Engineer: How does a small protein grip a site that mixes an open strand edge, hydrophobic side chains and an acidic loop? The target is a Bbp16 family capsid cement protein from Vibrio, possibly one domain of it.

Target sequence: MATDFQTRLSFKQDVTAAALSEDVLEINSFQGQNEGPTKVPFWVRVDEDFETATTINFQVVGGNTPDLSDAFVIEESGDMPVADAAAGYVWKGTLNHHTPCMYLGFKYVPDADATAGTVTAAFSLYNTQNAGLYASAGTITIN

Starting 65-residue minibinder: HITLNIEPERDEQGRPVNILVNGEPKTAQQLLDFRHEYRDQMTGEERRFLMRNIITAASIEAAAQ

A model of the two together, with the target as the first chain:
């Protein structure tokens, strides 16, 4: 039950070159706009070994555009040898300091284009004092 | 086509008490499963919109524990 409240931003995402997570998380969904993220747990799991690349750097990034074209690094693992980040490895932590941004995401940076390697990543969000303020009505159409 | 009308149901103080999809209350997990299943058939904007309502649903459920 609790693990299914994870805001997954990558699901078995292939990492061939430096790449942002498939999705981004809006800060307004769980915190006030003038507050950066604080006390937000995160994790990145390696689902399949990286090949060809020799290091991988896992990053939490922030920015003010929904595509994170202006991404800046908030936290990072640093360049890890891929042997230390084999399938099953989990890079995790908690964002504990204020960093103003509107969007959060992950970035995965190999030292060279990888020919294999996939990741799943999420922020763990539960209760926030602003959650009810940002729920909204709308329509989604699936073809 | 499948059309989902998503609407927060609010109490008299304006606090959300349910997230309704086509008039039926849905849990955060049900909405997460839908988002995952149809992730490639939504725009990034639609996925973010859905996530706002999912986070609200999760907050409602957490408060009830």
């Amino acid at each position: 039950m609790a693990t299914d409240f994870q805001t997954r931003l990558s699901f078995k995402q292939d990492v061939t070159a430096a790449a942002l997570s498939e999705d981004v998380l809006e800060i307004n969904s769980f915190q006030g706009q003038n507050e950066g993220p604080t006390k937000v747990p995160f994790w990145v799991r390696v689902d399949e070994d990286f090949e060809t690349a020799t290091t991988i750097n896992f990053q939490v990034v922030g920015g003010n555009t929904p595509d994170l074209s202006d991404a800046f690094v908030i936290e990072e693992s640093g360049d890890m040898p891929v042997a230390d980040a084999a399938a099953g490895y989990v890079w995790k932590g908690t964002l504990n300091h204020h960093t103003p941004c509107m969007y959060l995401g992950f970035k995965y940076v190999p030292d060279a284009d990888a020919t294999a390697g996939t990741v799943t990543a999420a922020f763990s969000l539960y209760n926030t004092q602003n959650a009810g303020l940002y729920a909204s009505a709308g329509t989604i159409t699936i073809n | 086509h499948i059309t989902l009308n998503i609407e927060p149901e609010r109490d008299e103080q304006g606090r959300p008490v349910n997230i309704l999809v086509n008039g039926e209350p849905k849990t955060a997990q049900q909405l997460l499963d839908f988002r995952h299943e149809y992730r490639d058939q939504m725009t990034g904007e639609e996925r973010r919109f859905l996530m706002r309502n999912i986070i609200t649903a999760a907050s409602i459920e957490a408060a009830a524990q």

Analyst: This binder pairs a strand with the target's C-terminal strand and sets two helices against the nearby surface. The structures and every effect on binding come from a model, with nothing measured in an experiment.

Engineer: Call the best design so far the template. The first trial makes L4E, P16G and N53S. Binder Leu4 pairs backbones with target Ile140, binder Pro16 meets target Gly132, and binder Asn53 touches target Ala135 and hydrogen-bonds to the Ser136 backbone. What happens?

Analyst: Predicted binding is far weaker, with no reliable placement of the binder. A new charge, a looser loop or a lost hydrogen bond could each contribute.

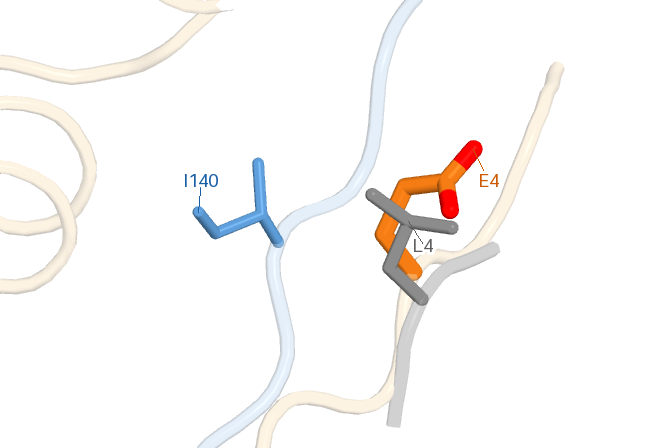
L4E beside target Ile140, with the old side chain gray, the new one orange and the target blue. Each close-up shows one of several predicted models, with close polar atoms joined by dashes; the text counts only contacts that most of the models share.

Engineer: What about F34V, H36F and M42F? The old residues touch target Ile142, Phe11 and the Ile140/Ile142 pair, respectively.

Analyst: The variant scores far below the template and has no dependable pose. A rigid ring may fit poorly where methionine bends around the isoleucines, though no edit is isolated.

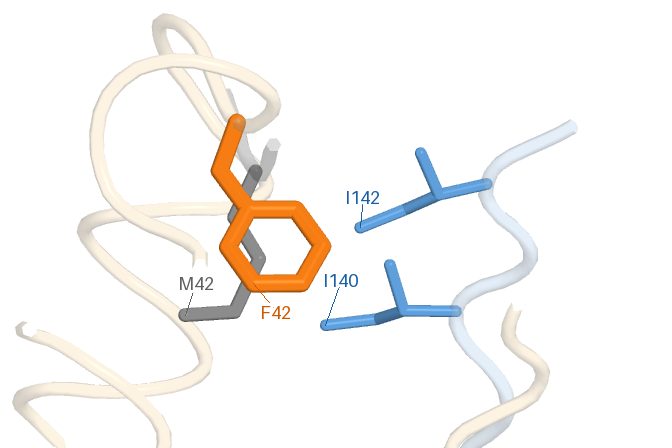
M42F with target Ile140 and Ile142.

Engineer: Next come I2V, Q29F and R52F. Binder Ile2 pairs backbones with target Ile142, binder Gln29 has no lasting contact, and binder Arg52 forms a salt bridge with target Glu26.

Analyst: Binding is much less likely, by the model, and the geometry is uncertain. Phenylalanine cannot keep that salt bridge, which is one possible cause.

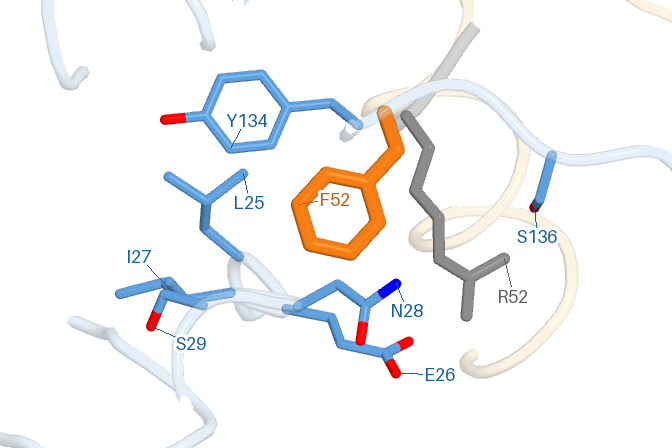
R52F near target Glu26, Ser29 and Tyr134.

Engineer: And H1R with R48F? The histidine touches target Thr141 and hydrogen-bonds to Asn143, while the arginine lies against target Glu26.

Analyst: This pair scores far below the template, without a trustworthy pose. Removing a positive charge beside the acidic loop may be costly.

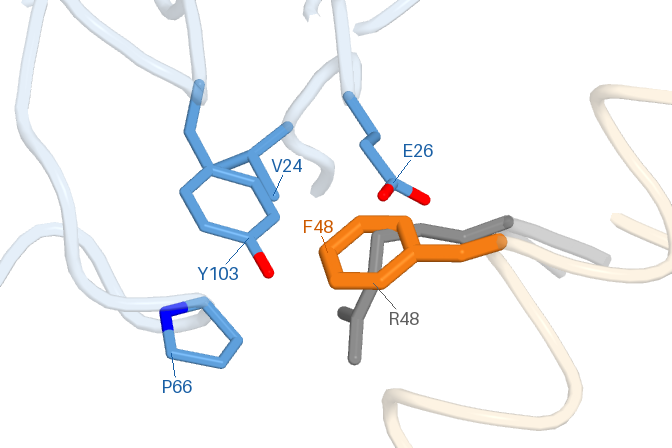
R48F near target Val24, Glu26 and Pro66.

Engineer: How do E7I, L32H and I55K fare? The glutamate grazes target Ala137, the leucine covers target Phe5, and the isoleucine meets target Ser29, Phe30 and Leu125.

Analyst: Predicted binding is much weaker, and the new contacts are unclear. Both helix edits put polar groups against hydrophobic surface, where shedding water probably costs more than it returns.

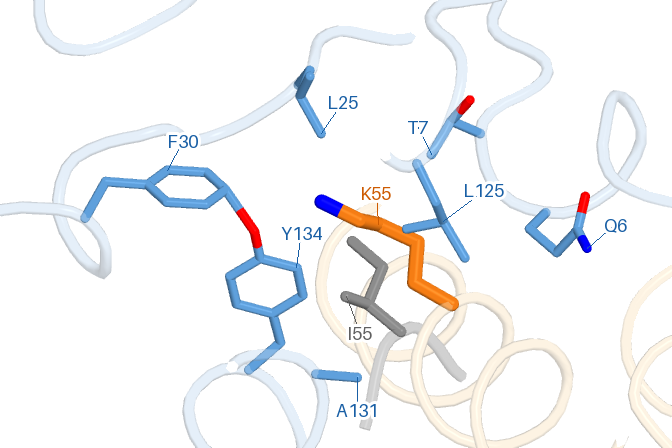
I55K among target Leu25, Phe30 and Leu125.

Engineer: Take R35I and E46V. The arginine forms a salt bridge with target Asp23, and the glutamate rests on target Ile140.

Analyst: The model finds binding far less likely and cannot settle on a complex. Losing the charge pair is a plausible reason.

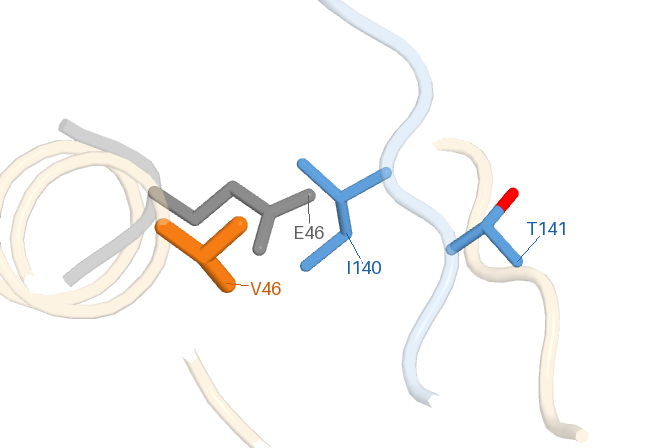
E46V beside target Ile140 and Thr141.

Engineer: What of I6W with R48K? The isoleucine pairs backbones with target Gly138 and touches Ile140, and the arginine contacts target Glu26.

Analyst: They score far below the template, with no secure placement. Lysine keeps the charge, so tryptophan crowding the paired strands is a suspect, although arginine's shape may also matter.

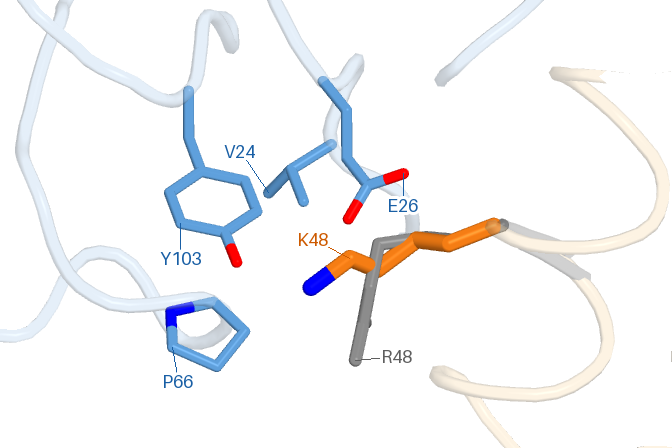
R48K, laid onto the earlier design's pose, near target Val24 and Glu26.

Engineer: Now E7Y, F34I and A58I. The glutamate skims target Ala137, the phenylalanine touches target Ile142, and the alanine touches target Phe5.

Analyst: Predicted binding is stronger, and all three edits enter the template. Binder Ile58 reaches target Leu125 and Thr128 as well as Phe5, so it may fill space that alanine leaves empty. Binder Tyr7 still only skims the target, and binder Ile34 has no steady contact. Elsewhere, binder Leu4 gains target Ile142, binder Arg39 gains a salt bridge to target Glu22, and binder Arg48 leaves target Glu26. The credit belongs to the set.

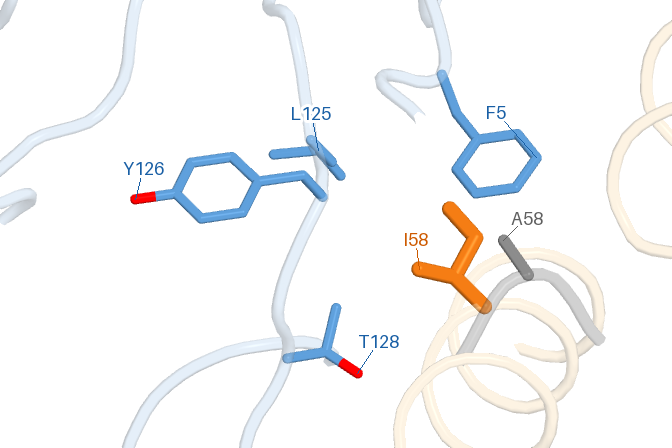
A58I with target Phe5, Leu125 and Thr128.

Engineer: From there, what do F49T and L50Y do? The phenylalanine spans target Ser136, Ala137, Gly138 and Ile140, and the leucine brushes that same isoleucine.

Analyst: They make predicted binding far weaker. Both new side chains touch the target only lightly, despite contacts gained elsewhere. Threonine is probably too small to cover the strand as the ring does.

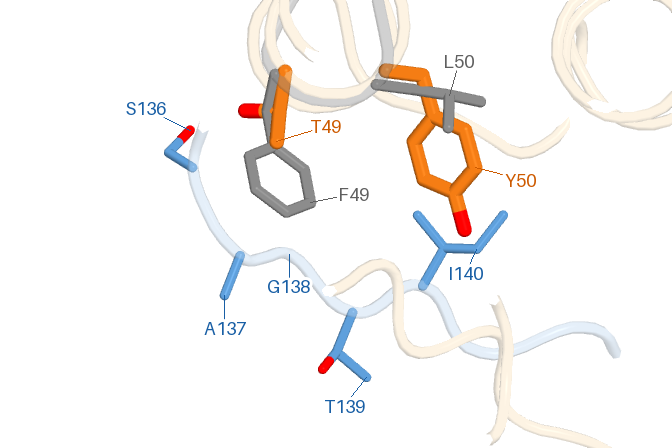
F49T and L50Y along target Ser136 to Ile140.

Engineer: Consider Q29K, R39V and I58M. The glutamine grazes target Phe5, the arginine pairs with target Glu22, and the isoleucine meets target Phe5, Leu125 and Thr128.

Analyst: That design is far less likely to bind, by the model, and its pose is unresolved. A lost salt bridge or a more flexible side chain on the hydrophobic patch could explain it.

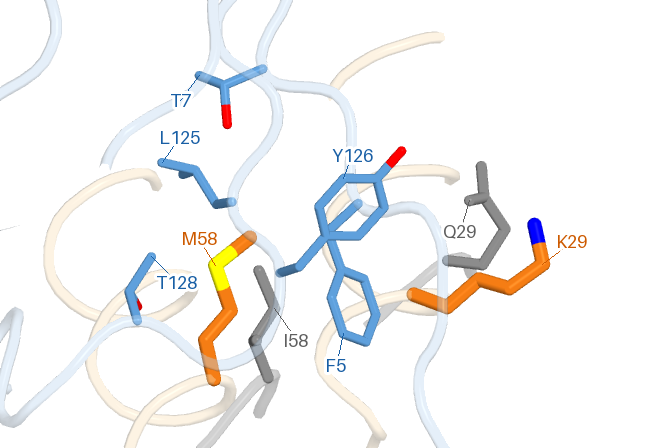
I58M and Q29K near target Phe5, Leu125 and Thr128.

Engineer: How about Q41R and E46D? The glutamine lies on target Ile142 and the glutamate on target Ile140.

Analyst: The variant scores above the template and replaces it. Binder Arg41 keeps target Ile142 and reaches Asn143, hydrogen-bonding to its backbone, while binder Asp46 keeps target Ile140. Binder Ile2 and Met42 also gain packing against target Ile142. Arginine's reach may help secure the target's end, though the aspartate could contribute too.

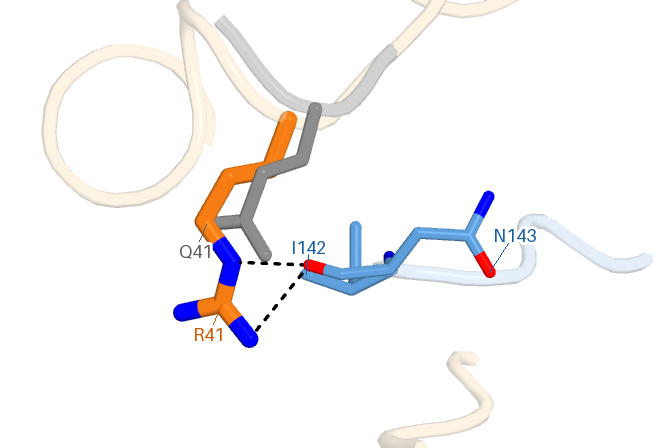
Q41R beside target Ile142 and Asn143.

Engineer: Next are R10N and N53Q. The arginine hydrogen-bonds to the backbone of target Gly132 and Ala135. The asparagine touches target Ala135 and bonds to the Ser136 backbone.

Analyst: Predicted binding becomes much weaker. Binder Asn10 loses steady contact, and binder Gln53 merely brushes target Ala135 and Ser136. Backbone partners have little freedom to move, so these bonds probably need side chains of a particular length.

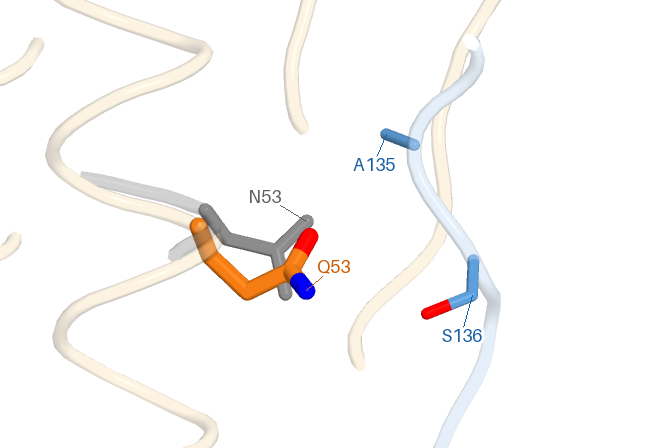
N53Q with target Ala135 and Ser136.

Engineer: And L4I with L50H? Binder Leu4 pairs backbones with target Ile140 and touches Ile142. Binder Leu50 now rests against target Ile140.

Analyst: The result scores far below the template, with no reliable structure. Polar histidine may suit that hydrophobic spot poorly, or isoleucine's branching may disturb packing.

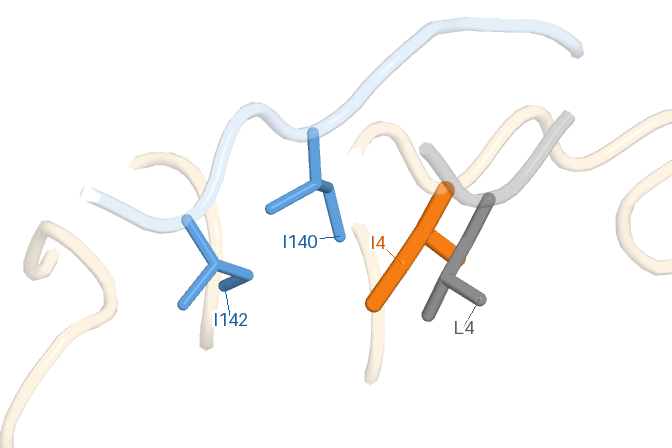
L4I beside target Ile140 and Ile142.

Engineer: What about H1R and L4M? The histidine hydrogen-bonds to target Asn143, and the leucine has those same contacts.

Analyst: Predicted binding is weaker. Binder Arg1 touches target Thr141 but loses the hydrogen bond, while binder Met4 keeps the backbone pairing and contacts target Ile140 and Ile142. The lost bond may outweigh the added packing.

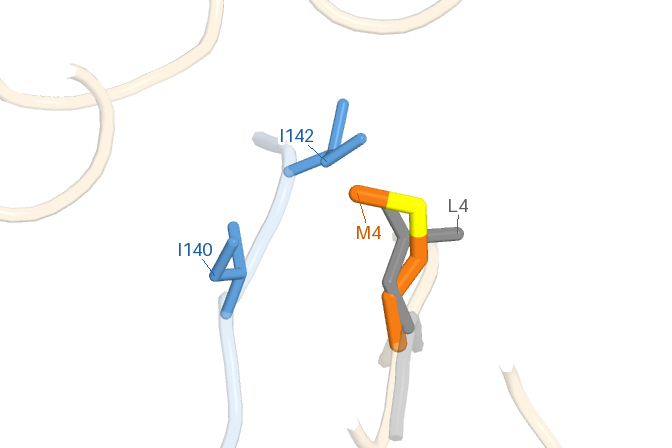
L4M beside target Ile140 and Ile142.

Engineer: Then A28V, Y38W and R39W. The alanine touches target Phe5, the tyrosine target Ile142, and the arginine target Phe11 and, through a salt bridge, Glu22.

Analyst: By the model, binding is far less likely, and no clear pose emerges. All three grow bulkier and a charge disappears, so crowding or the missing bridge could be responsible.

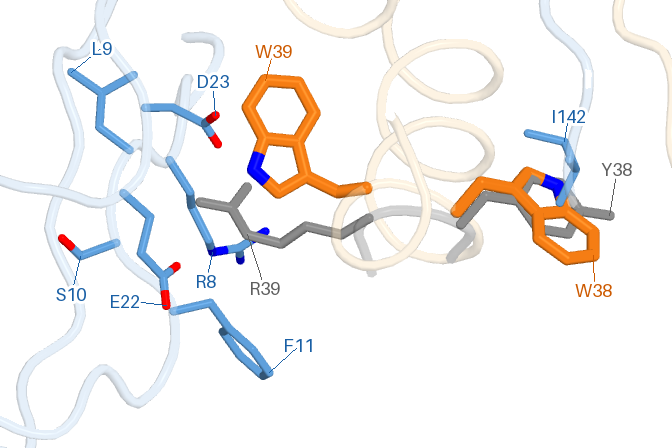
R39W and Y38W, laid onto the earlier design's pose, near target Phe11, Glu22 and Ile142.

Engineer: What follows from H1S, R41Q and I58A? The histidine and arginine both bond to target Asn143, the arginine also touches target Ile142, and the isoleucine meets target Phe5.

Analyst: The design scores far below the template. Binder Ser1 makes only glancing contact, binder Gln41 keeps just target Ile142, and binder Ala58 still meets target Phe5. Both bonds to target Asn143 vanish, as does the bridge to Glu22, and these losses probably add up.

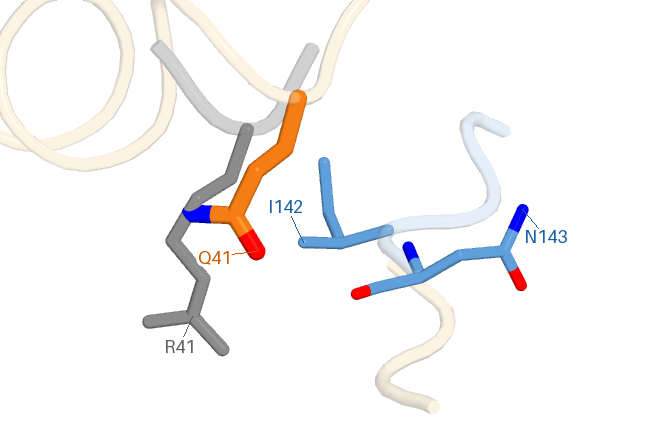
R41Q with target Ile142 and Asn143.

Engineer: And Q29E with I58L? Both old residues face target Phe5, the glutamine only marginally.

Analyst: Predicted binding is far weaker, with the placement uncertain. Side-chain shape or the added negative charge may matter, but the contacts do not explain so large a drop.

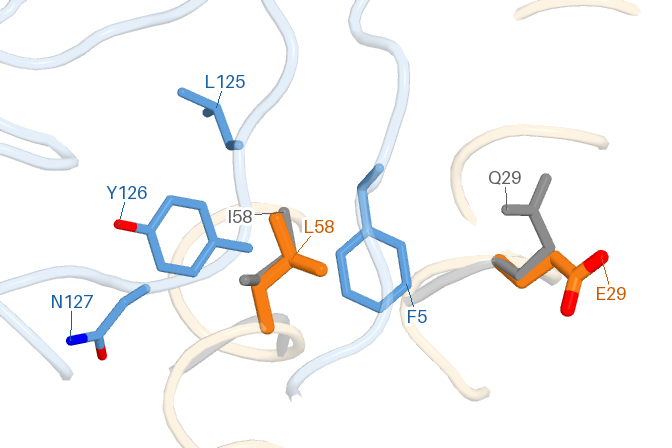
I58L and Q29E, laid onto the earlier design's pose, near target Phe5 and Leu125.

Engineer: Take R35I, R39F and R52K. These arginines form salt bridges with target Asp23, Glu22 and Glu26, and also contact target Arg8, Phe11 and Tyr134, respectively.

Analyst: The model rates binding much less likely and offers no firm pose. Two positive charges leave the acidic loop's vicinity, and lysine may be an imperfect substitute for the third arginine.

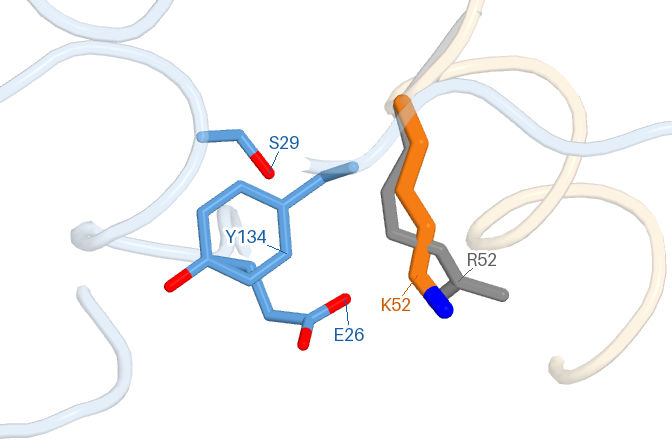
R52K, laid onto the earlier design's pose, near target Glu26, Ser29 and Tyr134.

Engineer: How do P8G and R35N fare? The proline lies along target Ala135, Ser136 and Ala137. The arginine pairs with target Asp23 and bonds to the target's Arg8 backbone.

Analyst: They score far below the template. Binder Gly8 gains a backbone hydrogen bond to target Ser136 but gives up the ring's packing, and binder Asn35 only grazes target Arg8. The new bond probably cannot repay the lost rigidity, packing and salt bridge.

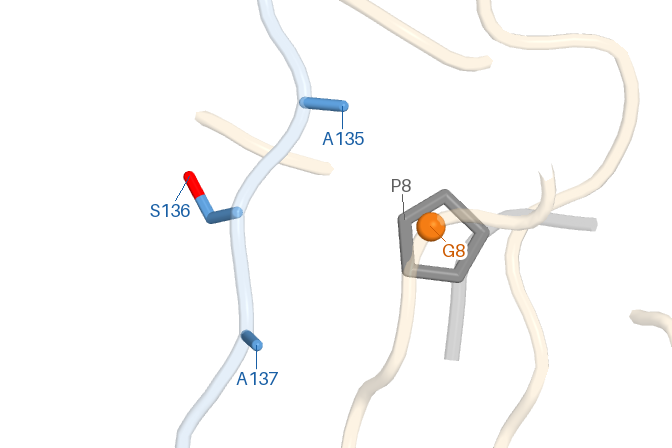
P8G along target Ala135, Ser136 and Ala137.

Engineer: Which design is best overall?

Analyst: The template carrying E7Y, F34I, Q41R, E46D and A58I, whose predicted binding is far stronger than the starting design's and whose interface is modelled with confidence.

Its sequence: HITLNIYPERDEQGRPVNILVNGEPKTAQQLLDIRHEYRDRMTGEDRRFLMRNIITAISIEAAAQ

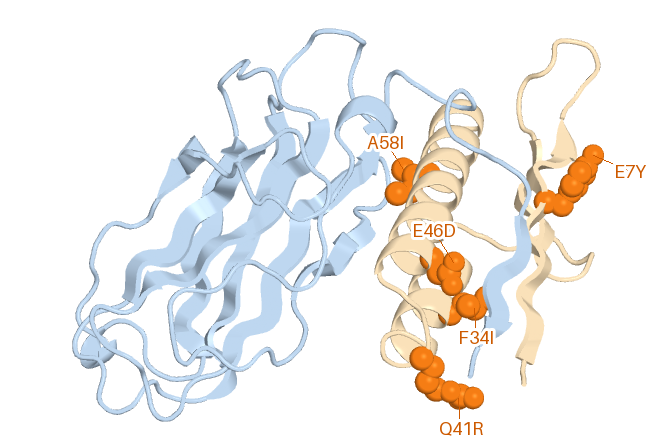
The whole final complex, with the target pale blue, the binder pale orange and side chains that differ from the start as orange spheres.

Engineer: So what does this target want from a binder?

Analyst: Every trial combines edits, so preferences at single positions are inferences. The predictions favor a strand pairing binder Ile2, Leu4 and Ile6 with target Ile142, Ile140 and Gly138, with hydrophobic cover from binder Pro8, Met42, Phe49 and Leu50. Around target Phe5, Phe30 and Leu125, they favor aliphatic side chains, namely binder Leu32, Ile55 and Ile58.

They also favor arginines at binder positions 35, 39, 47 and 52, facing target Glu22, Asp23 and Glu26, though position 47 is never varied. Binder His1, Arg10, Arg41 and Asn53 supply hydrogen bonds with suitable reach. The predictions argue against removing those charges, changing that reach, putting polar groups on the hydrophobic patches, or adding bulky rings where the fit is already close.